# Redesigning an antibody against Drosophila mRpL10

The target was uL10m (mRpL10), a protein of the large mitochondrial ribosomal subunit in Drosophila melanogaster. The site was a mostly helical surface formed by two separate stretches of its chain.

Target sequence: RGKINIQRPKAPHYERARVVAVTQPKYPELPKAKSCFKTRAERTQQQQENPYNEIIAREVRNWLDHSRLVAFFHLSSITADDIFRVRVQLHKQNLHLKSYGSKIIEQAVKNTRYEAIVPLFHSNHCIVFSPDPEKTAALLRIVRRVPQMVLLGGIVEETMLSRNQLVAYAQMPGLHAVQAQLVQTLSQAPGHLIQQLQAHQNSFVQVLDVHAKNQMNEETPKST

Starting antibody Fv: VH: QVELVQSGAEVKKPGESLKISCKGSGYSFTDYWIGWVRQAPGKGLEWMGQIYPGDSDTRYSPSFQGQVTISADKSISTAYLQWSSLKASDTAMYYCATGFYYWGEFDYWGQGTLVTVSS VL: DIALTQPASVSGSPGQSITISCTGTSSDVGGYNYVSWYQQHPGKAPKLMIYDVSNRPSGVSNRFSGSKSGNTASLTISGLQAEDEADYYCSSYDSYSTPYVFGGGTKLTVL

Backbone model:
């Protein structure tokens, strides 16, 4: 019984979902255009509505439904080795780093209260899911050492939180030292990254000054 | 304006109990950690511990764990530092402090409470 | 022993620049950007001069600057003035359960 991934949120997750997506689909046919001529953008958009995208969107919905903590990040250029190390550290804390296309996320949150998150995903991004909202502090501690991941905001206990609110949440009882390090790094970063983030998260870089030390010293907080 | 006002100086004998206070005003008392810092005469600063008044989450320095009790009464925006049995070595200046730069750096300090413990 | 190491004293003449060091370990000063500096005049409560390694609170002179390299943080005071004569303490985040550690303090004398 595929148990290895079961201690994580049960996303049916075991990424097999993956698997199923690969093995089951008949490759969706390109929808026939109804208009006499279509731009490249229109054709691409129609292709993205194929059934394979819906399967992946259901996976995203499943993660959202089973995760009491969801965090959204802008992802700048990062080596495969560095992102792998980050994923391993996150996994130790029951934090699951995922990336999905913006159209798939849009489909996943369509007709839900989470539709407001869609603008966060028109740039390079990643998402962290966890069933444990108490792990917010550990998440921010780990990411503080990764300047390529910039916190945009999140969802805790089905409540959407801005970056500032999520950071404040992580400071609450049992946790302090959030983001001073990250805010300092981001506040001193080259301006264009900050400007892109400001398109959706005004000023929010300034408040991501989280301290990486919390991430290191709380790597074994006891989850019960 | 943000202000931390501590209780007045104390002169005590060894073995007596003592509870000193730190009242915060001009800010949301429950939203920030408030800490206690000891400074023995002629010595440096020592962090004793801190409390988050919103839920009473309390942290102690290992050097002071079990030696003092830190508490807060959020209804009157006051934090406390308490000894059940004072020792002569507890003679020191005690400061409370809080801060609003993300994640609790101590930007605001009380005026200090001098505790003298002598026979 | 988690105390941060500072020189016991430093001195300088008016107008000069001086630097006070604060050395910790890779688990505190080296591991985080949560280094602060405090100034304490005799008989007064400490005053925050620098937080997060290099940031000045509102109202602190730009003569005060901070930096960090490896496990050592530094406070630099340029244009030294008589009023800068005081004790200076660094602090750093250490762990969730013991979030603050102070340095032993440095007495600055203005000659």
């Amino acid at each position: 019984r595929g148990k290895i991934n079961i201690q994580r949120p049960k996303a049916p997750h075991y990424e097999r979902a993956r698997v199923v997506a690969v093995t089951q689909p008949k490759y969706p046919e390109l929808p026939k255009a109804k208009s006499c001529f279509k731009t490249r953008a229109e054709r691409t958009q129609q292709q993205q509505e194929n059934p394979y995208n819906e399967i992946i969107a259901r996976e995203v919905r499943n993660w959202l439904d089973h995760s009491r903590l969801v965090a959204f990040f802008h992802l700048s250029s990062i080596t495969a080795d560095d992102i792998f190390r980050v994923r391993v550290q996150l996994h130790k804390q029951n934090l699951h780093l995922k990336s999905y296309g913006s159209k798939i996320i849009e489909q996943a949150v369509k007709n839900t209260r989470y539709e407001a998150i869609v603008p966060l995903f028109h740039s390079n991004h990643c998402i962290v899911f966890s069933p444990d909202p108490e792990k917010t502090a550990a998440l921010l501690r780990i990411v503080r050492r990764v300047p390529q991941m910039v916190l945009l905001g999140g969802i805790v206990e089905e409540t959407m939180l801005s970056r500032n609110q999520l950071v404040a949440y992580a400071q609450m009882p049992g946790l302090h030292a959030v983001q001073a390090q990250l805010v300092q790094t981001l506040s001193q970063a080259p301006g264009h990254l900050i400007q892109q983030l400001q398109a959706h998260q005004n000023s929010f870089v300034q408040v991501l000054d989280v301290h990486a030390k919390n991430q290191m010293n709380e790597e074994t907080p006891k989850s019960t | 304006q943000v202000e931390l006002v501590q209780s007045g100086a104390e002169v005590k004998k060894p073995g007596e109990s003592l509870k000193i206070s730190c009242k915060g005003s001009g800010y949301s008392f429950t939203d920030y950690w408030i800490g206690w810092v000891r400074q023995a005469p002629g010595k440096g600063l020592e962090w004793m511990g801190q409390i988050y008044p919103g839920d009473s989450d309390t942290r102690y320095s290992p050097s002071f764990q079990g030696q003092v009790t830190i508490s807060a009464d959020k209804s009157i925006s006051t934090a406390y530092l308490q000894w059940s049995s004072l020792k002569a070595s507890d003679t020191a200046m005690y400061y409370c402090a809080t801060g609003f730069y993300y994640w609790g750096e101590f930007d605001y300090w009380g005026q200090g409470t001098l505790v003298t413990v002598s026979s | 022993d988690i105390a941060l190491t500072q020189p016991a004293s430093v001195s300088g003449s008016p107008g000069q620049s001086i630097t006070i060091s604060c050395t910790g370990t890779s688990s505190d000063v080296g591991g985080y950007n949560y280094v602060s500096w405090y100034q304490q005049h005799p008989g007064k409560a400490p005053k925050l001069m620098i937080y997060d390694v290099s940031n000045r609170p509102s109202g602190v002179s730009n003569r005060f600057s901070g930096s960090k390299s490896g496990n050592t943080a530094s406070l630099t005071i340029s244009g030294l003035q008589a009023e800068d004569e005081a004790d200076y303490y660094c602090s750093s985040y250490d762990s969730y359960s013991t979030p603050y550690v102070f340095g032993g303090g440095t007495k600055l004398t203005v000659l």

Residues are numbered sequentially along each chain. All structures and changes in binding were computed, not measured.

## Variant 1

Aspartate in place of light-chain Ser95, with serine in place of both light-chain Tyr96 and Thr98, left predicted binding equally poor. Neither this variant nor the starting antibody could be placed reliably on the target, so the start remained the best design so far.

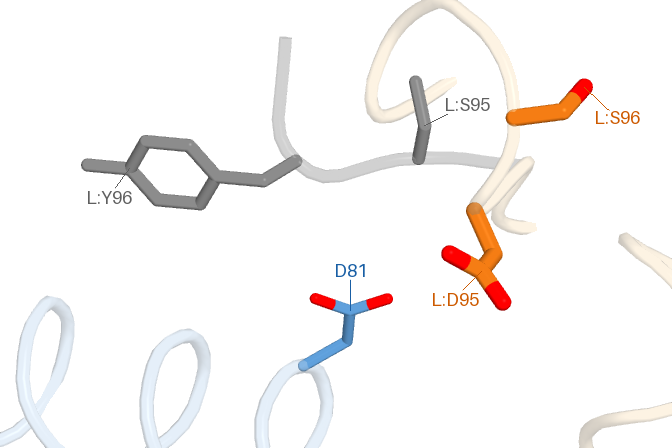
Light-chain Ser96 and Asp95 (orange) near target Asp81 (blue), with the old side chains (gray) overlaid on the new pose. Dashes in these pictures mark polar contacts in a single prediction; a bond that most other predictions lack is treated as absent in the text.

## Variant 2

With leucine in place of heavy-chain Tyr101, aspartate in place of heavy-chain Glu105 and alanine in place of light-chain Asp94, the design ranked just as low. Trimming these CDR3 side chains produced no credible binding mode, and the mutations were dropped.

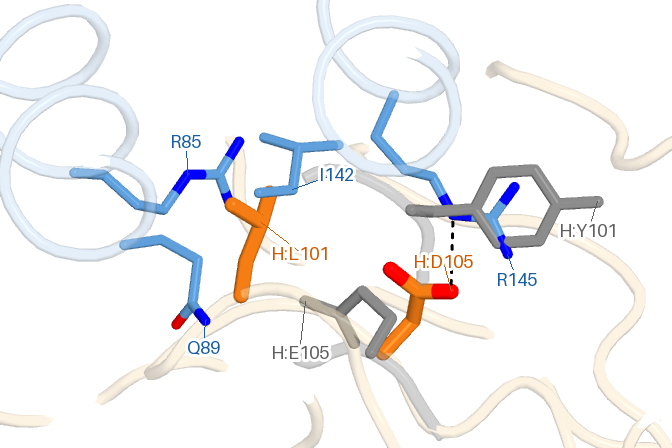
Heavy-chain Leu101 and Asp105 overlaid with their predecessors, near target Arg85, Gln89, Ile142 and Arg145.

## Variant 3

Tyrosine in place of heavy-chain Ser56 and serine in place of heavy-chain Gly99 left predicted binding essentially unchanged. Despite the added hydroxyl groups in CDR-H2 and CDR-H3, the antibody's position stayed uncertain, and the start was retained.

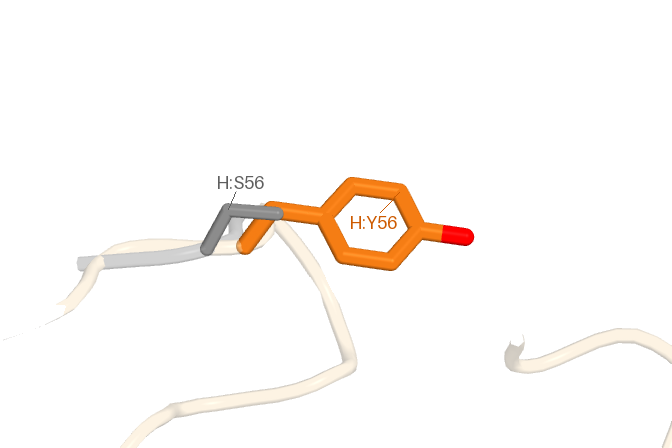
Heavy-chain Tyr56 overlaid with the old serine, with no target residue close enough to draw.

## Variant 4

This variant had aspartate in place of heavy-chain Glu105, histidine in place of light-chain Ser36 and threonine in place of light-chain Ser92. It ranked as poorly as the start and was set aside, again without dependable contacts to interpret.

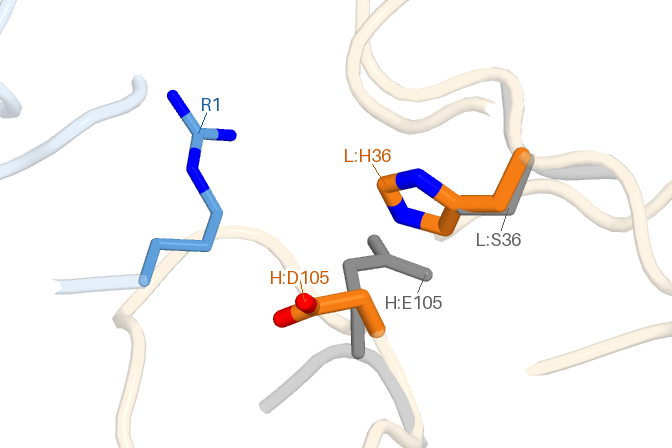
Heavy-chain Asp105 and light-chain His36 overlaid with the original residues, with target Arg1.

## Variant 5

Serine in place of heavy-chain Gly99 and aspartate in place of light-chain Thr98 made predicted affinity rise sharply. A well-defined complex appeared, and this became the best design so far.

Heavy-chain Ser99 made no consistent target contact, while light-chain Asp98 only grazed target Arg85. Serine may have restrained CDR-H3, since glycine is unusually flexible, and the negative charge in CDR-L3 may have suited the arginine-rich site. Neither mutation was tested alone, and such sparse contacts did not explain so large a gain.

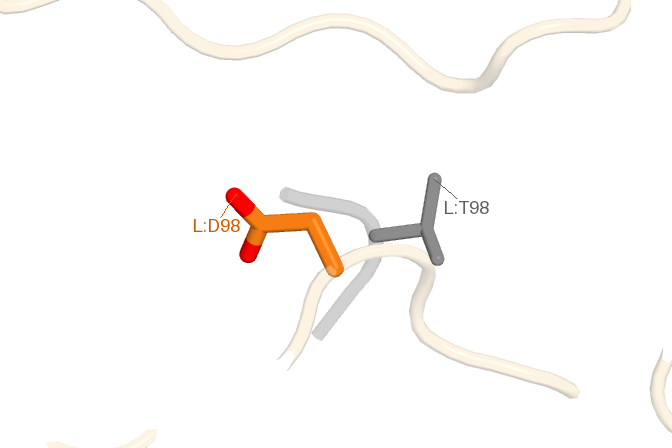
Light-chain Asp98 overlaid with the old threonine, with no target residue within drawing range.

## Variant 6

With histidine in place of light-chain Ser36, the antibody was predicted to bind far more weakly. This CDR-L1 serine had no lasting target contact, yet replacing it left the complex ill-defined. Perhaps the larger ring did not fit this arrangement of the loops. Variant 5 stayed ahead.

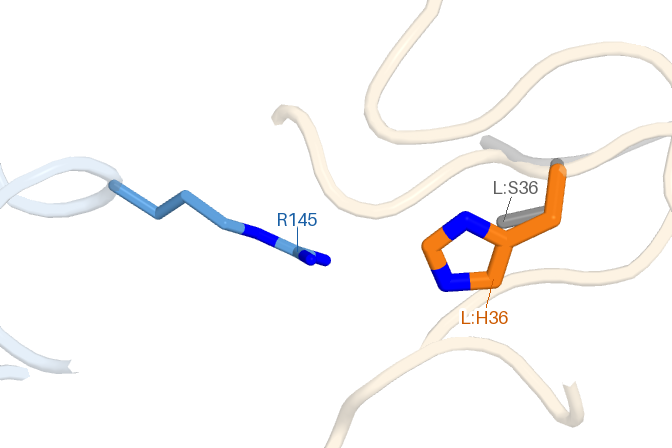
Light-chain His36 overlaid with the old serine, near target Arg145.

## Variant 7

Serine in place of heavy-chain Gly104, together with threonine in place of light-chain Asp98, ranked far lower and was discarded. The glycine had not engaged the target and the aspartate had only brushed target Arg85, but the reliable binding mode vanished. Lost negative charge, lost backbone freedom in CDR-H3, or both could have been responsible.

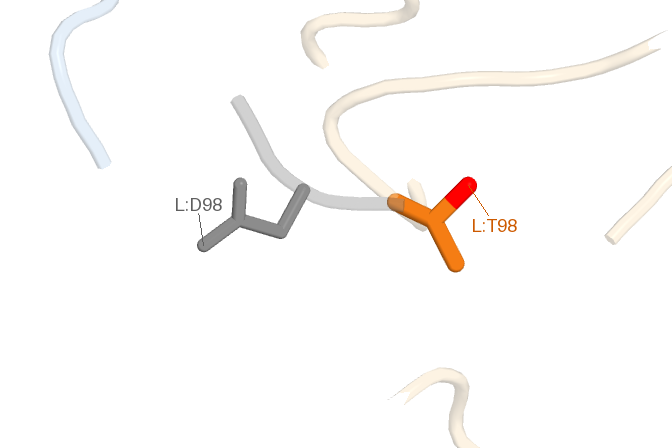
Light-chain Thr98 overlaid with the preceding aspartate, with no target residue near enough to show.

## Variant 8

Aspartate in place of both heavy-chain Trp103 and light-chain Tyr34 greatly reduced predicted binding. The tryptophan had rested against target Gln89, Ile142 and Arg145 and hydrogen-bonded to the Ile142 backbone. The tyrosine had lain against target Arg145 and hydrogen-bonded to its backbone.

No convincing complex remained, suggesting that short acidic side chains could not replace this aromatic pair, even beside arginine. Variant 5 was kept.

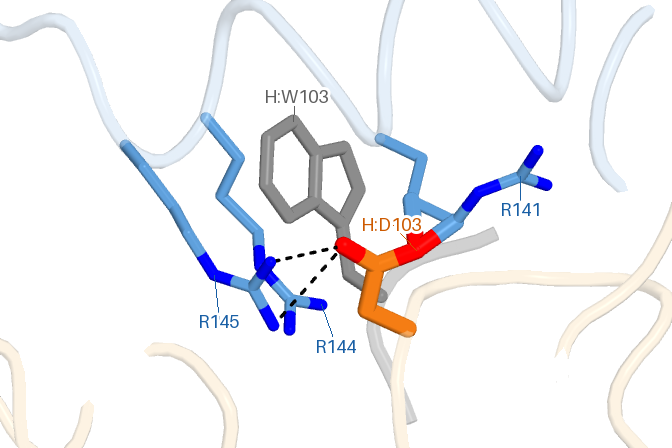
Heavy-chain Asp103 overlaid with the old tryptophan, near target Arg141, Arg144 and Arg145.

## Variant 9

Leucine in place of heavy-chain Tyr101, aspartate in place of heavy-chain Glu105 and aspartate in place of light-chain Asn55 improved predicted binding. All three were carried forward.

Heavy-chain Leu101 preserved the packing against target Arg141, and heavy-chain Asp105 kept the salt bridge to target Arg145, though not glutamate's packing. Light-chain Asp55 formed a salt bridge to target Arg144 from a previously unengaged position, a plausible but unisolated contributor. The antibody also shifted: light-chain Tyr96 met target Val146, while light-chain Tyr32 lost its hold on target Gln148.

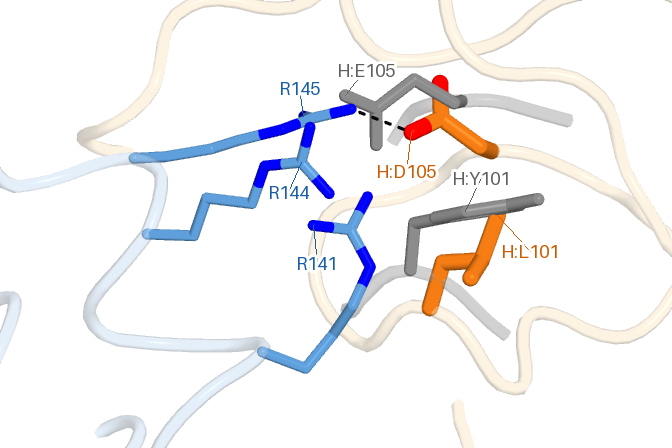
The mutations to heavy-chain Leu101 and Asp105, with target Arg141, Arg144 and Arg145.

## Variant 10

The heavy chain received aspartate in place of Thr30, isoleucine in place of Gln50 and arginine in place of Thr98. The result ranked higher and became the best design so far.

None of these positions steadily touched the target before or after, so direct contacts offered no explanation. The antibody sat differently on the target, which might reflect changed support for its loops.

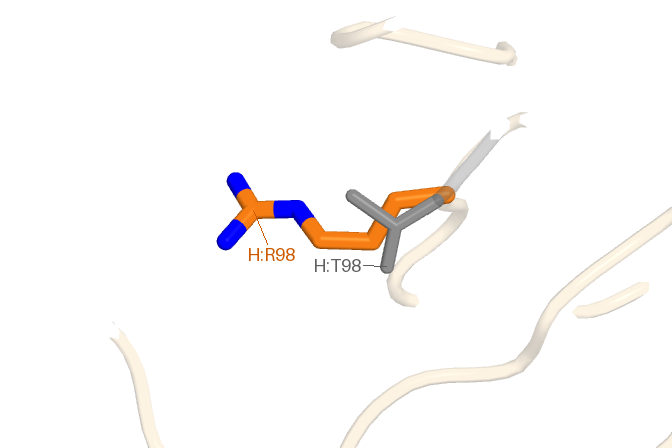
Heavy-chain Arg98 overlaid with the old threonine, with no target residue close enough to draw.

## Variant 11

Glutamate in place of heavy-chain Asp105 came with three light-chain mutations: isoleucine in place of Val29, asparagine in place of Asp55 and threonine in place of Asp94. Predicted affinity rose, and all four were kept.

Either acid at heavy-chain position 105 formed a salt bridge with target Arg145. The light-chain positions had no persistent contacts before or after, as Asp55 had already lost its salt bridge in variant 10. The pose shifted, but the contacts did not reveal the source of the gain.

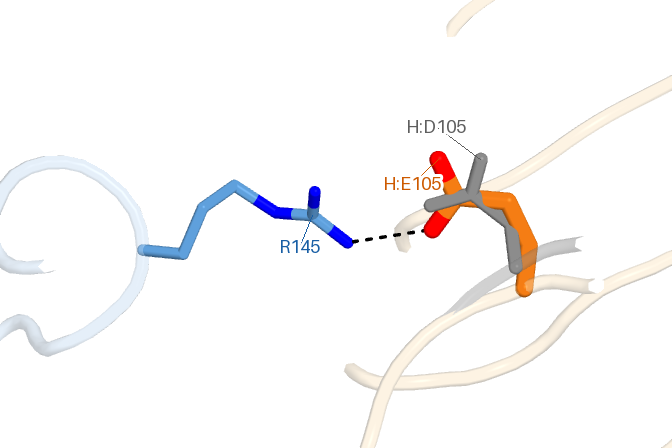
Glutamate in place of heavy-chain Asp105, beside target Arg145.

## Variant 12

Histidine in place of light-chain Ser36 slightly improved predicted binding and was retained. Unlike the serine, it just reached target Arg145. Meanwhile, heavy-chain Trp103 gained packing against target Ile142 and a hydrogen bond to the target Arg145 backbone, so the benefit may have been indirect.

The same mutation had ranked far lower in variant 6. The intervening changes in sequence and pose presumably let the ring be accommodated.

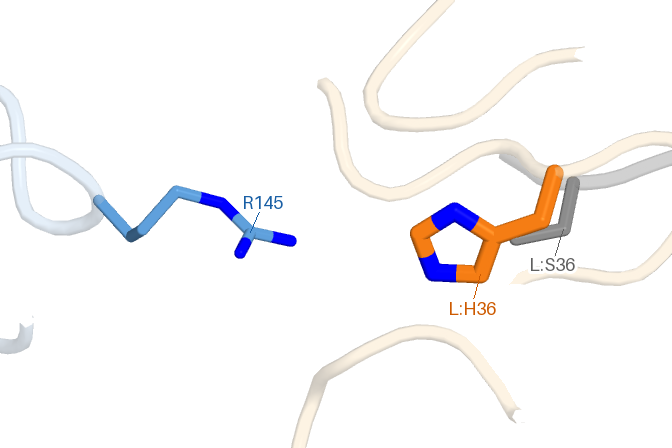
Histidine in place of light-chain Ser36, beside target Arg145.

## Variant 13

With glutamate in place of heavy-chain Phe100 and histidine in place of heavy-chain Trp103, predicted affinity fell steeply. The phenylalanine had packed against target Arg141 and Ile142, its backbone hydrogen-bonding to target Gln89. The tryptophan had covered target Arg85, Val86, Gln89, Ile142 and Val146.

The smaller, more polar replacements probably matched this partly hydrophobic surface poorly. The antibody could no longer be positioned with confidence, and variant 12 stood.

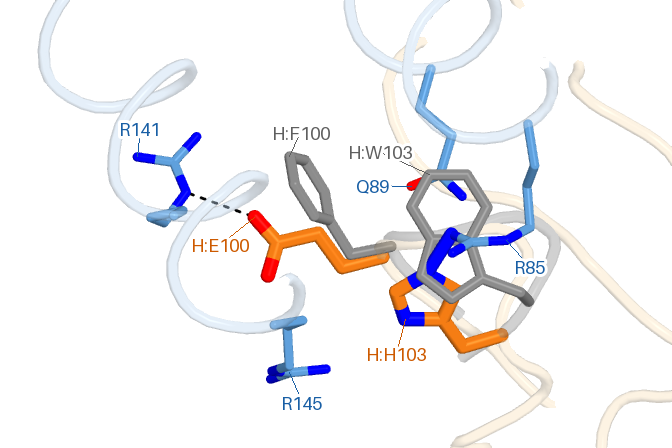
Heavy-chain His103 and Glu100 overlaid with their predecessors, near target Arg85, Gln89, Arg141 and Arg145.

## Variant 14

Glutamine in place of heavy-chain Trp33, arginine in place of heavy-chain Asp55 and tryptophan in place of light-chain Asp52 gave a design far inferior by the score. Heavy-chain Trp33 had hydrogen-bonded to target Gln89 and leaned on target Lys92. Heavy-chain Asp55 had formed a salt bridge with that lysine, as had light-chain Asp52 with target Arg145.

No trustworthy pose survived. Removing these acids and setting a positive charge near lysine probably hurt, although the three effects could not be separated.

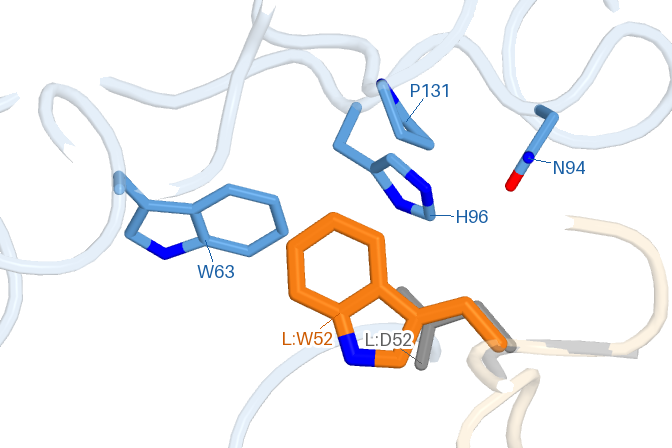
Light-chain Trp52 overlaid with the old aspartate, near target Trp63, Asn94, His96 and Pro131.

## What the predictions favored

Variant 12 was the best overall and was predicted to bind far more tightly than the start. It carried the new heavy-chain residues Asp30, Ile50, Arg98, Ser99 and Leu101, plus light-chain Ile29, His36, Thr94 and Asp98.

Final design: VH: QVELVQSGAEVKKPGESLKISCKGSGYSFDDYWIGWVRQAPGKGLEWMGIIYPGDSDTRYSPSFQGQVTISADKSISTAYLQWSSLKASDTAMYYCARSFLYWGEFDYWGQGTLVTVSS VL: DIALTQPASVSGSPGQSITISCTGTSSDIGGYNYVHWYQQHPGKAPKLMIYDVSNRPSGVSNRFSGSKSGNTASLTISGLQAEDEADYYCSSYTSYSDPYVFGGGTKLTVL

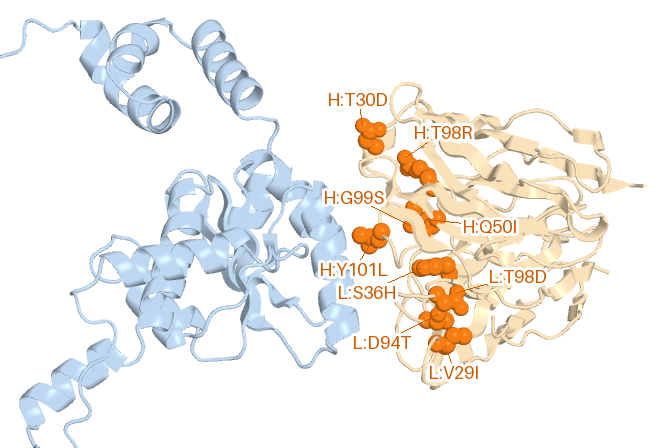
The final complex, with the target pale blue, the antibody pale orange and side chains differing from the start as orange spheres.

The predictions favored large aromatic and hydrophobic side chains in CDR-H3, where heavy-chain Phe100, Leu101 and Trp103 gathered around target Gln89 and Ile142. On the light chain, Tyr32, Tyr93 and Tyr96 together covered target Asp82, Phe84 and Arg85.

They also favored acids paired with aromatic rings at the target's basic residues. Target Lys92 met heavy-chain Asp55, Asp57, Trp33 and Tyr52, while target Arg145 met heavy-chain Glu105 and light-chain Asp52, Tyr34 and Tyr51.

Heavy-chain Ser99 and light-chain Asp98 looked worth keeping as a pair, whereas light-chain His36 depended on its surroundings. The predictions disfavored combinations that swapped the contacting aromatics for smaller polar residues or removed the acids facing target Lys92 and Arg145.